Researcher: The target is a phenylacetic acid degradation protein from Gammaproteobacteria, or possibly one domain of it: MSEAEHRIWKILRGEEPLAQCSELLGMSVVEITPGGGRMIFKYQPTEAMTNPKGFVQGGFVTAMLDDVMAPALISTCEPETSIPTLEIKTSFIKGVQPGPVLAEAWIVQKARTVAFMAAELKSLEGELLASASATFRIITP

The starting minibinder has 81 residues: MKVEDIDEKGVRIRIIAPSNFEFSDELREKLESNVDEVIEAEDLQAKLAEILGPDYQVLDAELRRSGDEITELKIILKRPQ

This is the structural model for those sequences.
Amino acid sequence: MSEAEHRIWKILRGEEPLAQCSELLGMSVVEITPGGGRMIFKYQPTEAMTNPKGFVQGGFVTAMLDDVMAPALISTCEPETSIPTLEIKTSFIKGVQPGPVLAEAWIVQKARTVAFMAAELKSLEGELLASASATFRIITP
Amino acid sequence: MKVEDIDEKGVRIRIIAPSNFEFSDELREKLESNVDEVIEAEDLQAKLAEILGPDYQVLDAELRRSGDEITELKIILKRPQ
Repeated sequence: MSEAEHRIWKILRGEEPLAQCSELLGMSVVEITPGGGRMIFKYQPTEAMTNPKGFVQGGFVTAMLDDVMAPALISTCEPETSIPTLEIKTSFIKGVQPGPVLAEAWIVQKARTVAFMAAELKSLEGELLASASATFRIITP
Repeated sequence: MKVEDIDEKGVRIRIIAPSNFEFSDELREKLESNVDEVIEAEDLQAKLAEILGPDYQVLDAELRRSGDEITELKIILKRPQ
């Protein structure tokens, strides 16, 4: 029998391991909107991710934002759906220090074969550090 | 998500939690009664987990200093599954 939900839900409940990239970024689930579509994760960028001035490299900032947007989208999709990222644009608002940060992602528009996503990265004080928009392809089996 | 602040002995304790989280008097008392012990701990997350017990999952914690004085303790909490 086919599964009633996408595999992402087992991962988010801790019943299966995180993706290695999510573990690298130090991801933990803070909040999931019932039914999916919006998520808040914490991330833990490390000193290994910093430039010589001690700020987290923009590529790693973008990786955290991409990492939170994917589950926010795919949690609303049928089992076995894949959602490759087609485009992501990140605005770097303030420098990110190593240590805990919060990322929130949500669906801007979901169509049959593509979705538009948004995300924001914030400090624990609530300061906006970065924002992103992205286009994902939706591929159903 | 919800954010709640407690001021105790010159330390602002900021609690970040999911929107459905209920901030109980017991949780507040545990944090207020133990703030000195928490801010001096070598492992904040482990100390908080010990103090708060199994009803809470501590996802992370961070201190902020002003000079030699600790002024903030930020905690990300949720209930276990």

Where do they meet?

Modeller: Mainly on target strands carrying Ser28 to Glu31, Ile40, Lys42 and Leu102, and loops carrying Pro100, Leu124 and Glu125. The binder presents three strands and nearby loops. All structures and effects here come from computation, not experiment. Every change is to the binder and is judged against the incumbent, the best design so far.

Researcher: Take Leu59Glu, Arg64Glu, Glu72Leu and Lys74Met. Leu59 packs against target Ser28 and Val30. Around target Glu125, Arg64 forms a salt bridge, Glu72 brings a like charge, and Lys74 rests on it and Leu124.

Modeller: This mutant is expected to reduce affinity greatly, and no reliable complex emerges. Acids facing a valine and a glutamate may both be unwelcome.

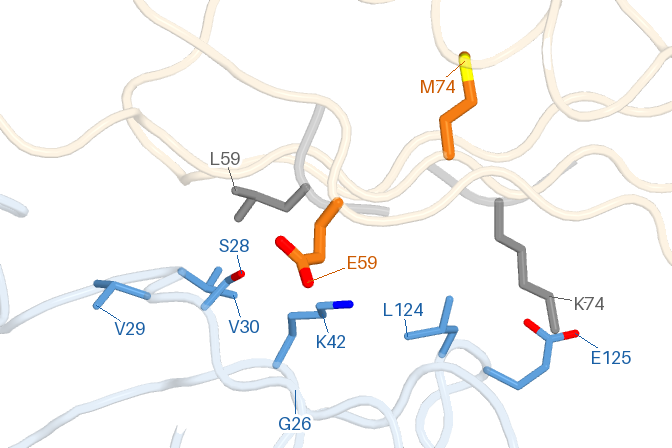
Leu59Glu and Lys74Met overlaid on the incumbent's pose near target Val30, Leu124 and Glu125, with old side chains gray, new ones orange and target residues blue. In every panel, a dashed line is a polar contact in that particular model; the discussion ignores those that don't recur across predictions.

Researcher: What about Ser19Asp, Leu59Gln and Gln81Glu? Loop residue Ser19 hydrogen-bonds to target Glu31, Leu59 covers target Val30, and Gln81 touches target Arg13.

Modeller: A large loss of affinity is expected, with no dependable pose. Asp19 could repel target Glu31, while glutamine is a polar substitute for leucine's hydrophobic contact.

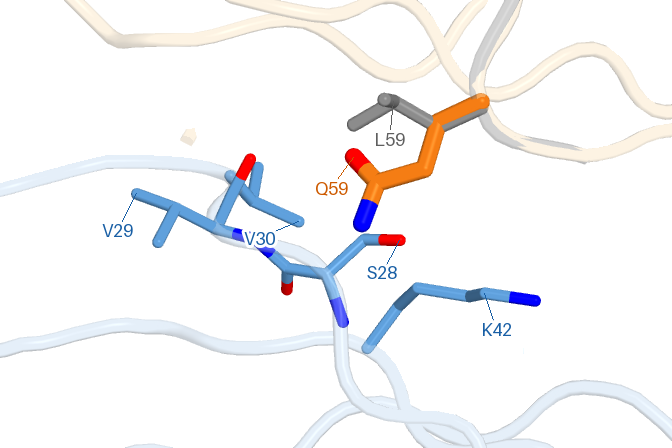
Leu59Gln overlaid on the incumbent's pose near target Ser28 and Val30.

Researcher: And Arg14Trp, Asp60Lys and Gln81Gly? Arg14 binds target Glu125 by charge and through that residue's backbone. Asp60 pairs with target Lys42 beside Pro100, and Gln81 meets target Arg13.

Modeller: These are expected to reduce affinity sharply, and the binder's placement is uncertain. Two charge pairs are removed, and Lys60 would probably repel target Lys42.

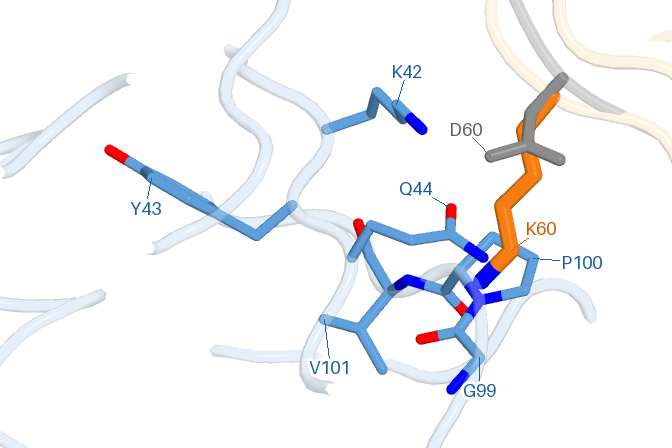
Asp60Lys overlaid on the incumbent's pose near target Lys42 and Pro100.

Researcher: Consider Leu44Ala and Glu72Arg. Leu44, in a helix, has no lasting target contact; Glu72, on a strand, lies near target Glu125.

Modeller: The pair is expected to enhance affinity and becomes the incumbent. Arg72 forms a salt bridge with target Glu125, although binder Arg12 loses its own, and Leu59's backbone bonds to target Lys42. Turning repulsion into attraction is the likely benefit, but Ala44, still off the interface, could contribute.

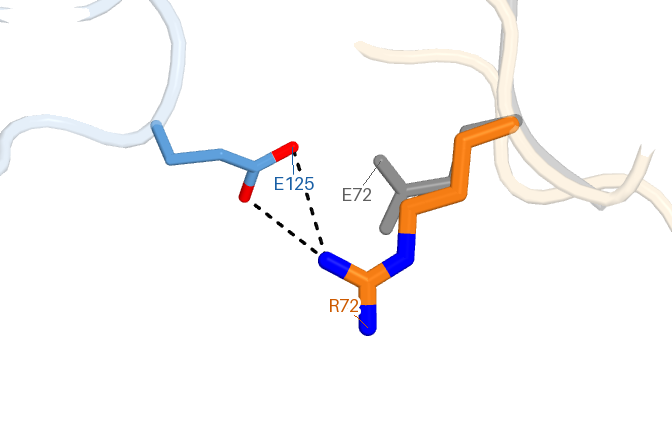
Glu72Arg beside target Glu125.

Researcher: How about Glu8Phe, Asn20Ser, Ile70Val and Lys74Ser? Only Lys74 steadily touches the target, packing on Leu124 and Glu125 and now forming a salt bridge with the latter.

Modeller: Affinity is expected to rise, so all four carry forward. Ser74 still touches target Leu124 and hydrogen-bonds to Glu125; the other three remain out of contact. Binder Arg12 regains its bridge, and Arg64 lies against target Glu125 while pairing with Glu127. Perhaps a smaller residue leaves the arginines room.

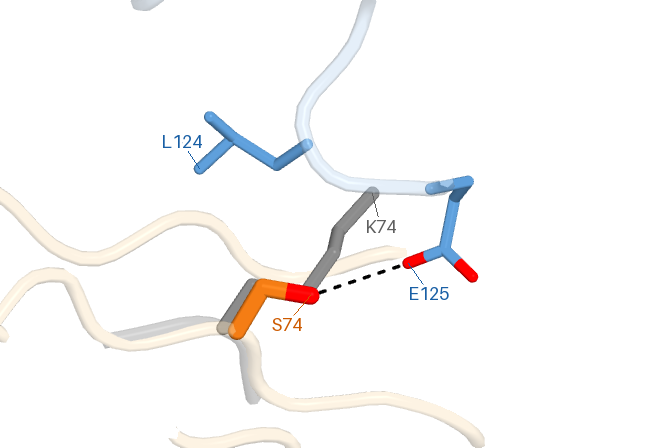
Lys74Ser beside target Leu124 and Glu125.

Researcher: What of Leu59Arg and Arg72Lys? Leu59 sits on target Ser28 and Val30, and Arg72 pairs with target Glu125.

Modeller: Expected affinity falls steeply, without a trustworthy pose. Lysine preserves the charge at 72, so I suspect the charge introduced against target Val30 more.

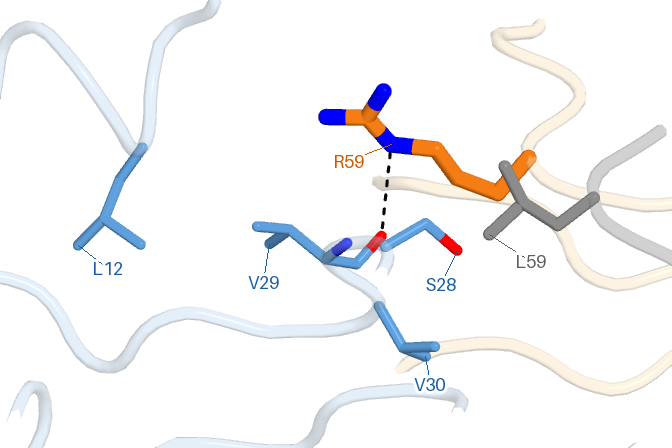
Leu59Arg near target Ser28 and Val30.

Researcher: Suppose Leu59Tyr, Arg64Gln and Lys78Arg. They replace the contact with target Val30, the bridge to target Glu127 and a hydrogen bond to target Val29's backbone, respectively.

Modeller: That is expected to reduce affinity severely. No convincing complex forms, so extra bulk at 59 and lost charge at 64 are only candidate explanations.

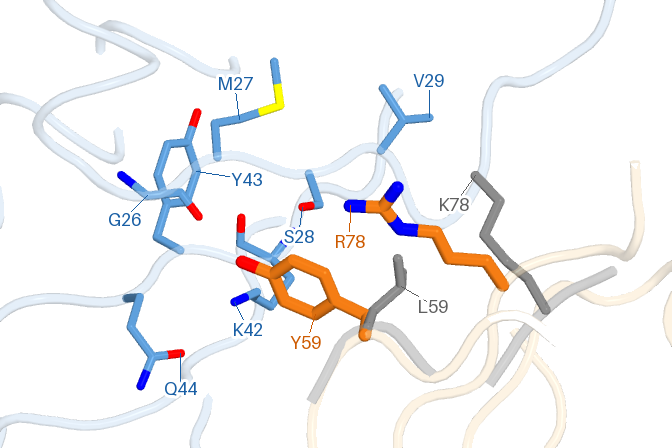
Leu59Tyr and Lys78Arg overlaid on the incumbent's pose near target Ser28, Val29 and Lys42.

Researcher: And Leu59Tyr with Ser74Ala? Leu59 meets target Ser28 and Val30; Ser74 meets target Leu124 and bonds to Glu125.

Modeller: Again, much weaker binding is expected and the pose is unresolved. Tyrosine may fit poorly even with Arg64 intact, though alanine also removes a hydrogen-bonding hydroxyl.

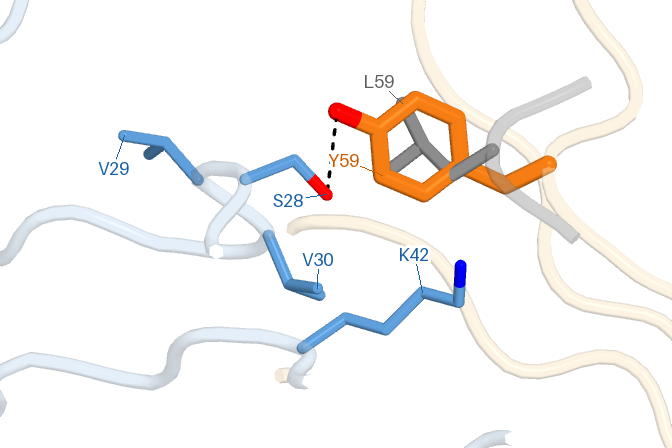
Leu59Tyr near target Ser28, Val30 and Lys42.

Researcher: Take Arg14Met, Pro18Trp, Arg72His and Lys78Ile. Arg14 now bonds to the backbone of target Leu124 and Glu125, Pro18 rests on target Glu31, Arg72 pairs with target Glu125, and Lys78 bonds to target Val29.

Modeller: Together they are expected to reduce affinity drastically, leaving no credible pose. Methionine and isoleucine side chains cannot donate hydrogen bonds, and histidine is mostly neutral, so several polar anchors probably disappear.

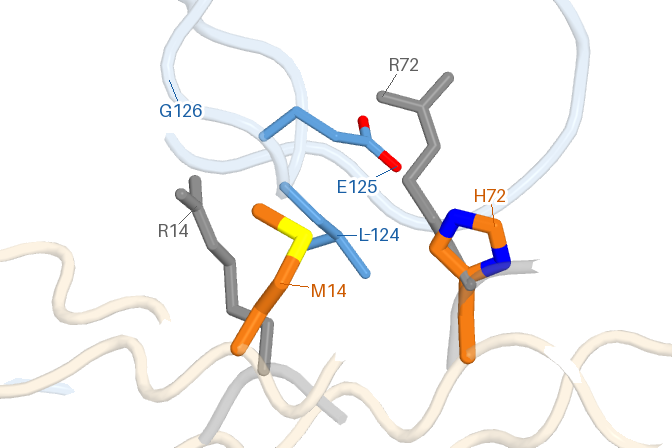
Arg14Met and Arg72His near target Leu124 and Glu125.

Researcher: How do Ser19Gly, Arg64Lys and Arg72Gln fare? Ser19 bonds to target Glu31 through backbone and side chain; the arginines pair with target Glu127 and Glu125.

Modeller: They are expected to reduce affinity. Gly19 keeps only the backbone bond, Lys64 just grazes target Glu125, and Gln72 gives it a neutral hydrogen bond. Binder Arg14 gains a bridge there, but Arg12 and Ser74 lose their bonds. Charge alone seemingly does not reproduce Arg64's contacts.

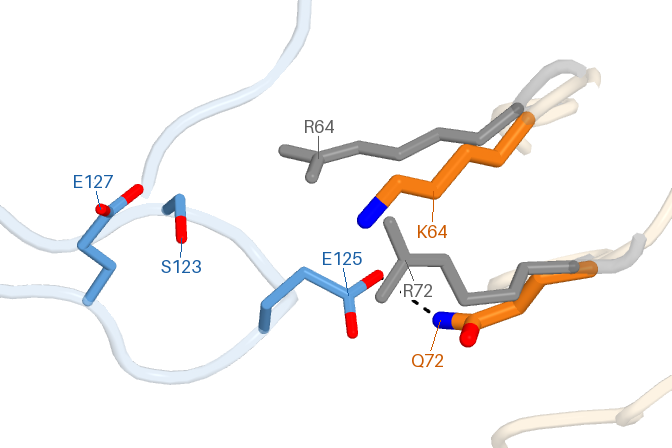
Arg64Lys and Arg72Gln near target Glu125 and Glu127.

Researcher: What about Ile16Leu, Arg72Ile and Lys78Leu? Strand residue Ile16 packs on target Leu102 and Leu124; the others bind target Glu125 and Val29.

Modeller: The expected drop in affinity is large. The binder shifts, Leu16 retains only target Leu124, and Ile72 and Leu78 make no lasting contact. Binder Leu59 also leaves target Val30. New contacts from binder Arg64, Leu73 and Ile75 apparently cannot replace the lost anchors.

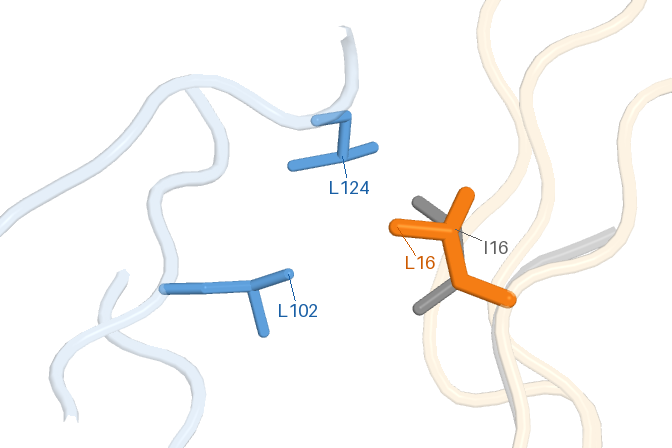
Ile16Leu near target Leu102 and Leu124.

Researcher: Consider Ser19Gly, Leu59Val and Gln81Ile. Ser19 bonds to target Glu31, Leu59 covers target Ser28 and Val30, and Gln81 now only brushes target Leu12 and Arg13.

Modeller: Lower affinity is expected. Gly19 keeps just its backbone bond, Ile81 is out of contact, and Val59 packs on target Lys42 instead. Binder Arg12 and Arg64 lose their bridges. Valine may be too short to reach leucine's partners.

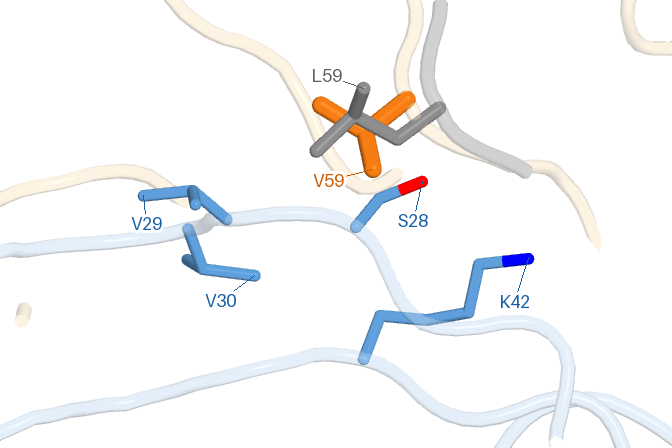
Leu59Val near target Ser28, Val30 and Lys42.

Researcher: And Pro18Ala, Glu40Arg and Lys78Arg? Pro18 touches target Glu31, helical Glu40 has no steady partner, and Lys78 bonds to target Val29's backbone.

Modeller: These are expected to leave affinity about unchanged, so the incumbent stays. Ala18 and Arg78 preserve the old contacts and Arg40 makes none, though Leu59 slips off target Val30. Either basic side chain seems able to donate the bond at 78.

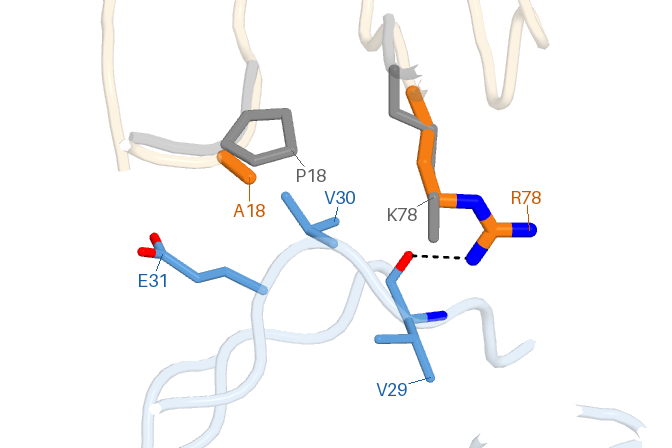
Pro18Ala and Lys78Arg near target Val29 and Glu31.

Researcher: Suppose Ser19His, Asp60Tyr and Gln81Phe. Ser19 bonds to target Glu31, Asp60 pairs with target Lys42, and Gln81 skims target Leu12 and Arg13.

Modeller: This mutant is expected to reduce affinity substantially. Tyr60 packs on target Lys42, Gln44 and Pro100, and Phe81 on target Arg13 and Ile32. But the Lys42 bridge is gone, and neither His19 nor binder Met1 bonds to target Glu31. Added packing seems a poor trade for those polar contacts.

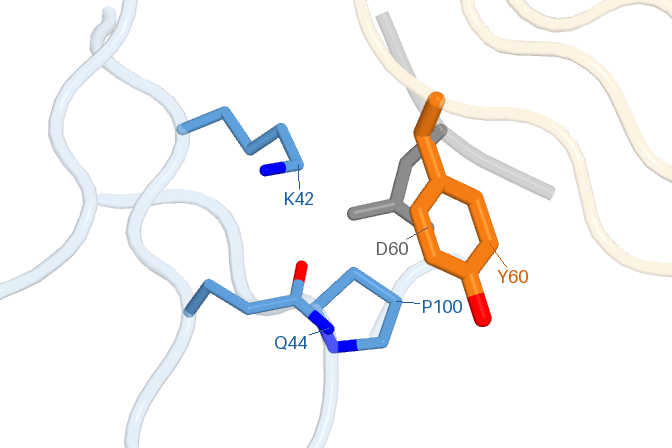
Asp60Tyr near target Lys42, Gln44 and Pro100.

Researcher: What of Arg64Gln, Arg72Ile and Lys78Ala, whose old side chains bind target Glu127, Glu125 and Val29?

Modeller: Far lower affinity is expected. Gln64 hydrogen-bonds to target Glu125, Ile72 loses contact, and Ala78 hardly reaches target Val29. Binder Arg12's bridge goes too, probably leaving the acidic loop short of partners.

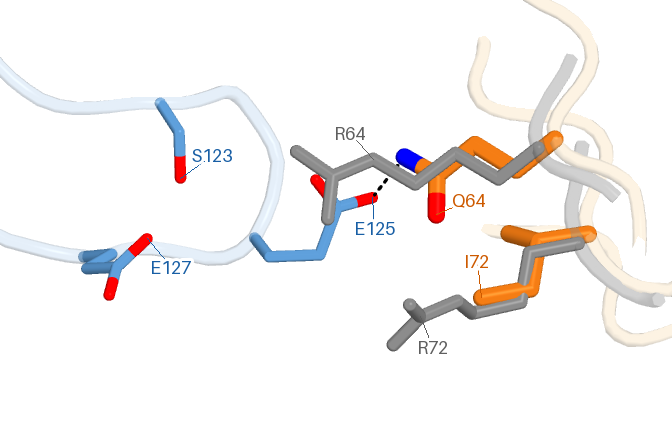
Arg64Gln and Arg72Ile near target Glu125 and Glu127.

Researcher: Take Arg14Tyr, Asp60Gln and Gln81Glu. Arg14 holds the backbone of target Leu124 and Glu125, Asp60 pairs with target Lys42, and Gln81 lightly touches target Arg13.

Modeller: They are expected to reduce affinity heavily. Tyr14 and Glu81 have no steady partners. Gln60 still packs on target Lys42 and Pro100, but offers Lys42 only a hydrogen bond. The lost backbone bonds and charge pair plausibly both matter.

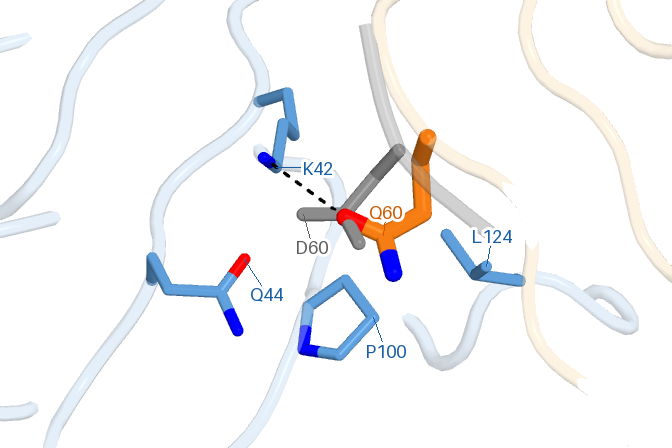
Asp60Gln near target Lys42 and Pro100.

Researcher: How about Asp7Thr, on a strand, with Glu32Lys and Gln45Lys, in helices? None of the old residues steadily contacts the target.

Modeller: The trio is expected to enhance affinity and is kept. Thr7 and Lys32 remain off the interface. Binder Ile76 gains target Leu102, but Leu59 loses target Ser28, and like charges approach: Lys45 to target Lys42, binder Glu62 to target Glu125. The contacts do not readily explain the gain.

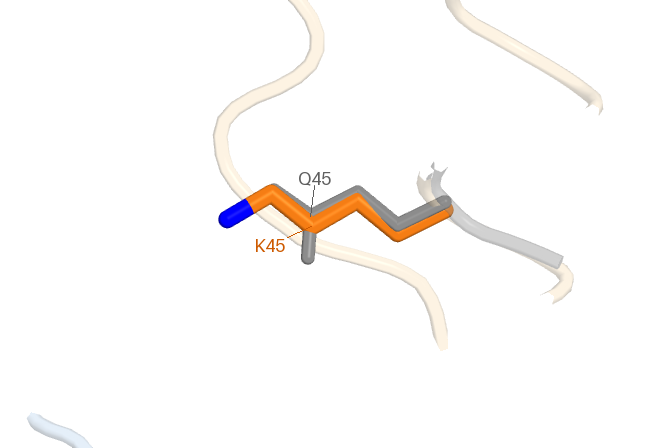
Gln45Lys, with no target residue close enough to be drawn.

Researcher: Which design comes out best overall?

Modeller: That one, combining Asp7Thr, Glu8Phe, Asn20Ser, Glu32Lys, Leu44Ala, Gln45Lys, Ile70Val, Glu72Arg and Lys74Ser. It has a confidently modelled interface and is expected to enhance affinity greatly over the start: MKVEDITFKGVRIRIIAPSSFEFSDELREKLKSNVDEVIEAEDAKAKLAEILGPDYQVLDAELRRSGDEVTRLSIILKRPQ

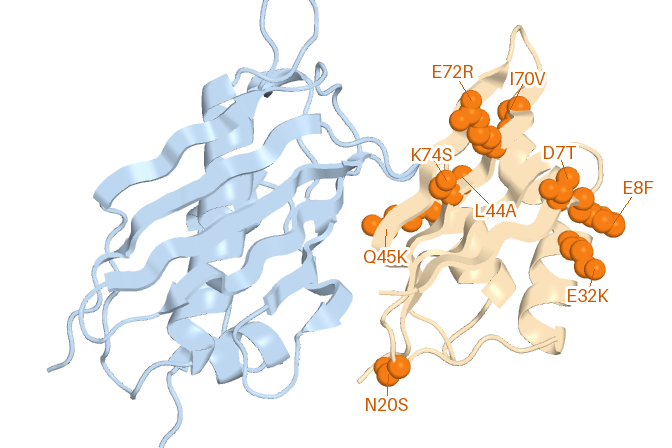
The final complex, with the target pale blue, the binder pale orange and changed side chains as orange spheres.

Researcher: So what does this target want from a binder?

Modeller: Changes came in groups, so individual preferences are inferences. The predictions favor arginines at binder positions 12, 14, 64 and 72 around the target's Leu124 to Glu127 loop, with a small hydrogen-bonding serine at 74. They favor aliphatic packing from Leu59 on target Val30, Ile16 and Ile76 on target Leu102 and Leu124, and Met1 on target Ile40 and Leu102. The polar anchors are an acid at 60 for target Lys42, Ser19 and Met1's backbone for target Glu31, and lysine or arginine at 78 for target Val29's backbone.

They disfavor acids at 64 or 72, hydrophobic replacements for the polar anchors, and replacing Leu59: every mutant altering it is predicted to bind more weakly, especially those with a charged, polar or aromatic residue there.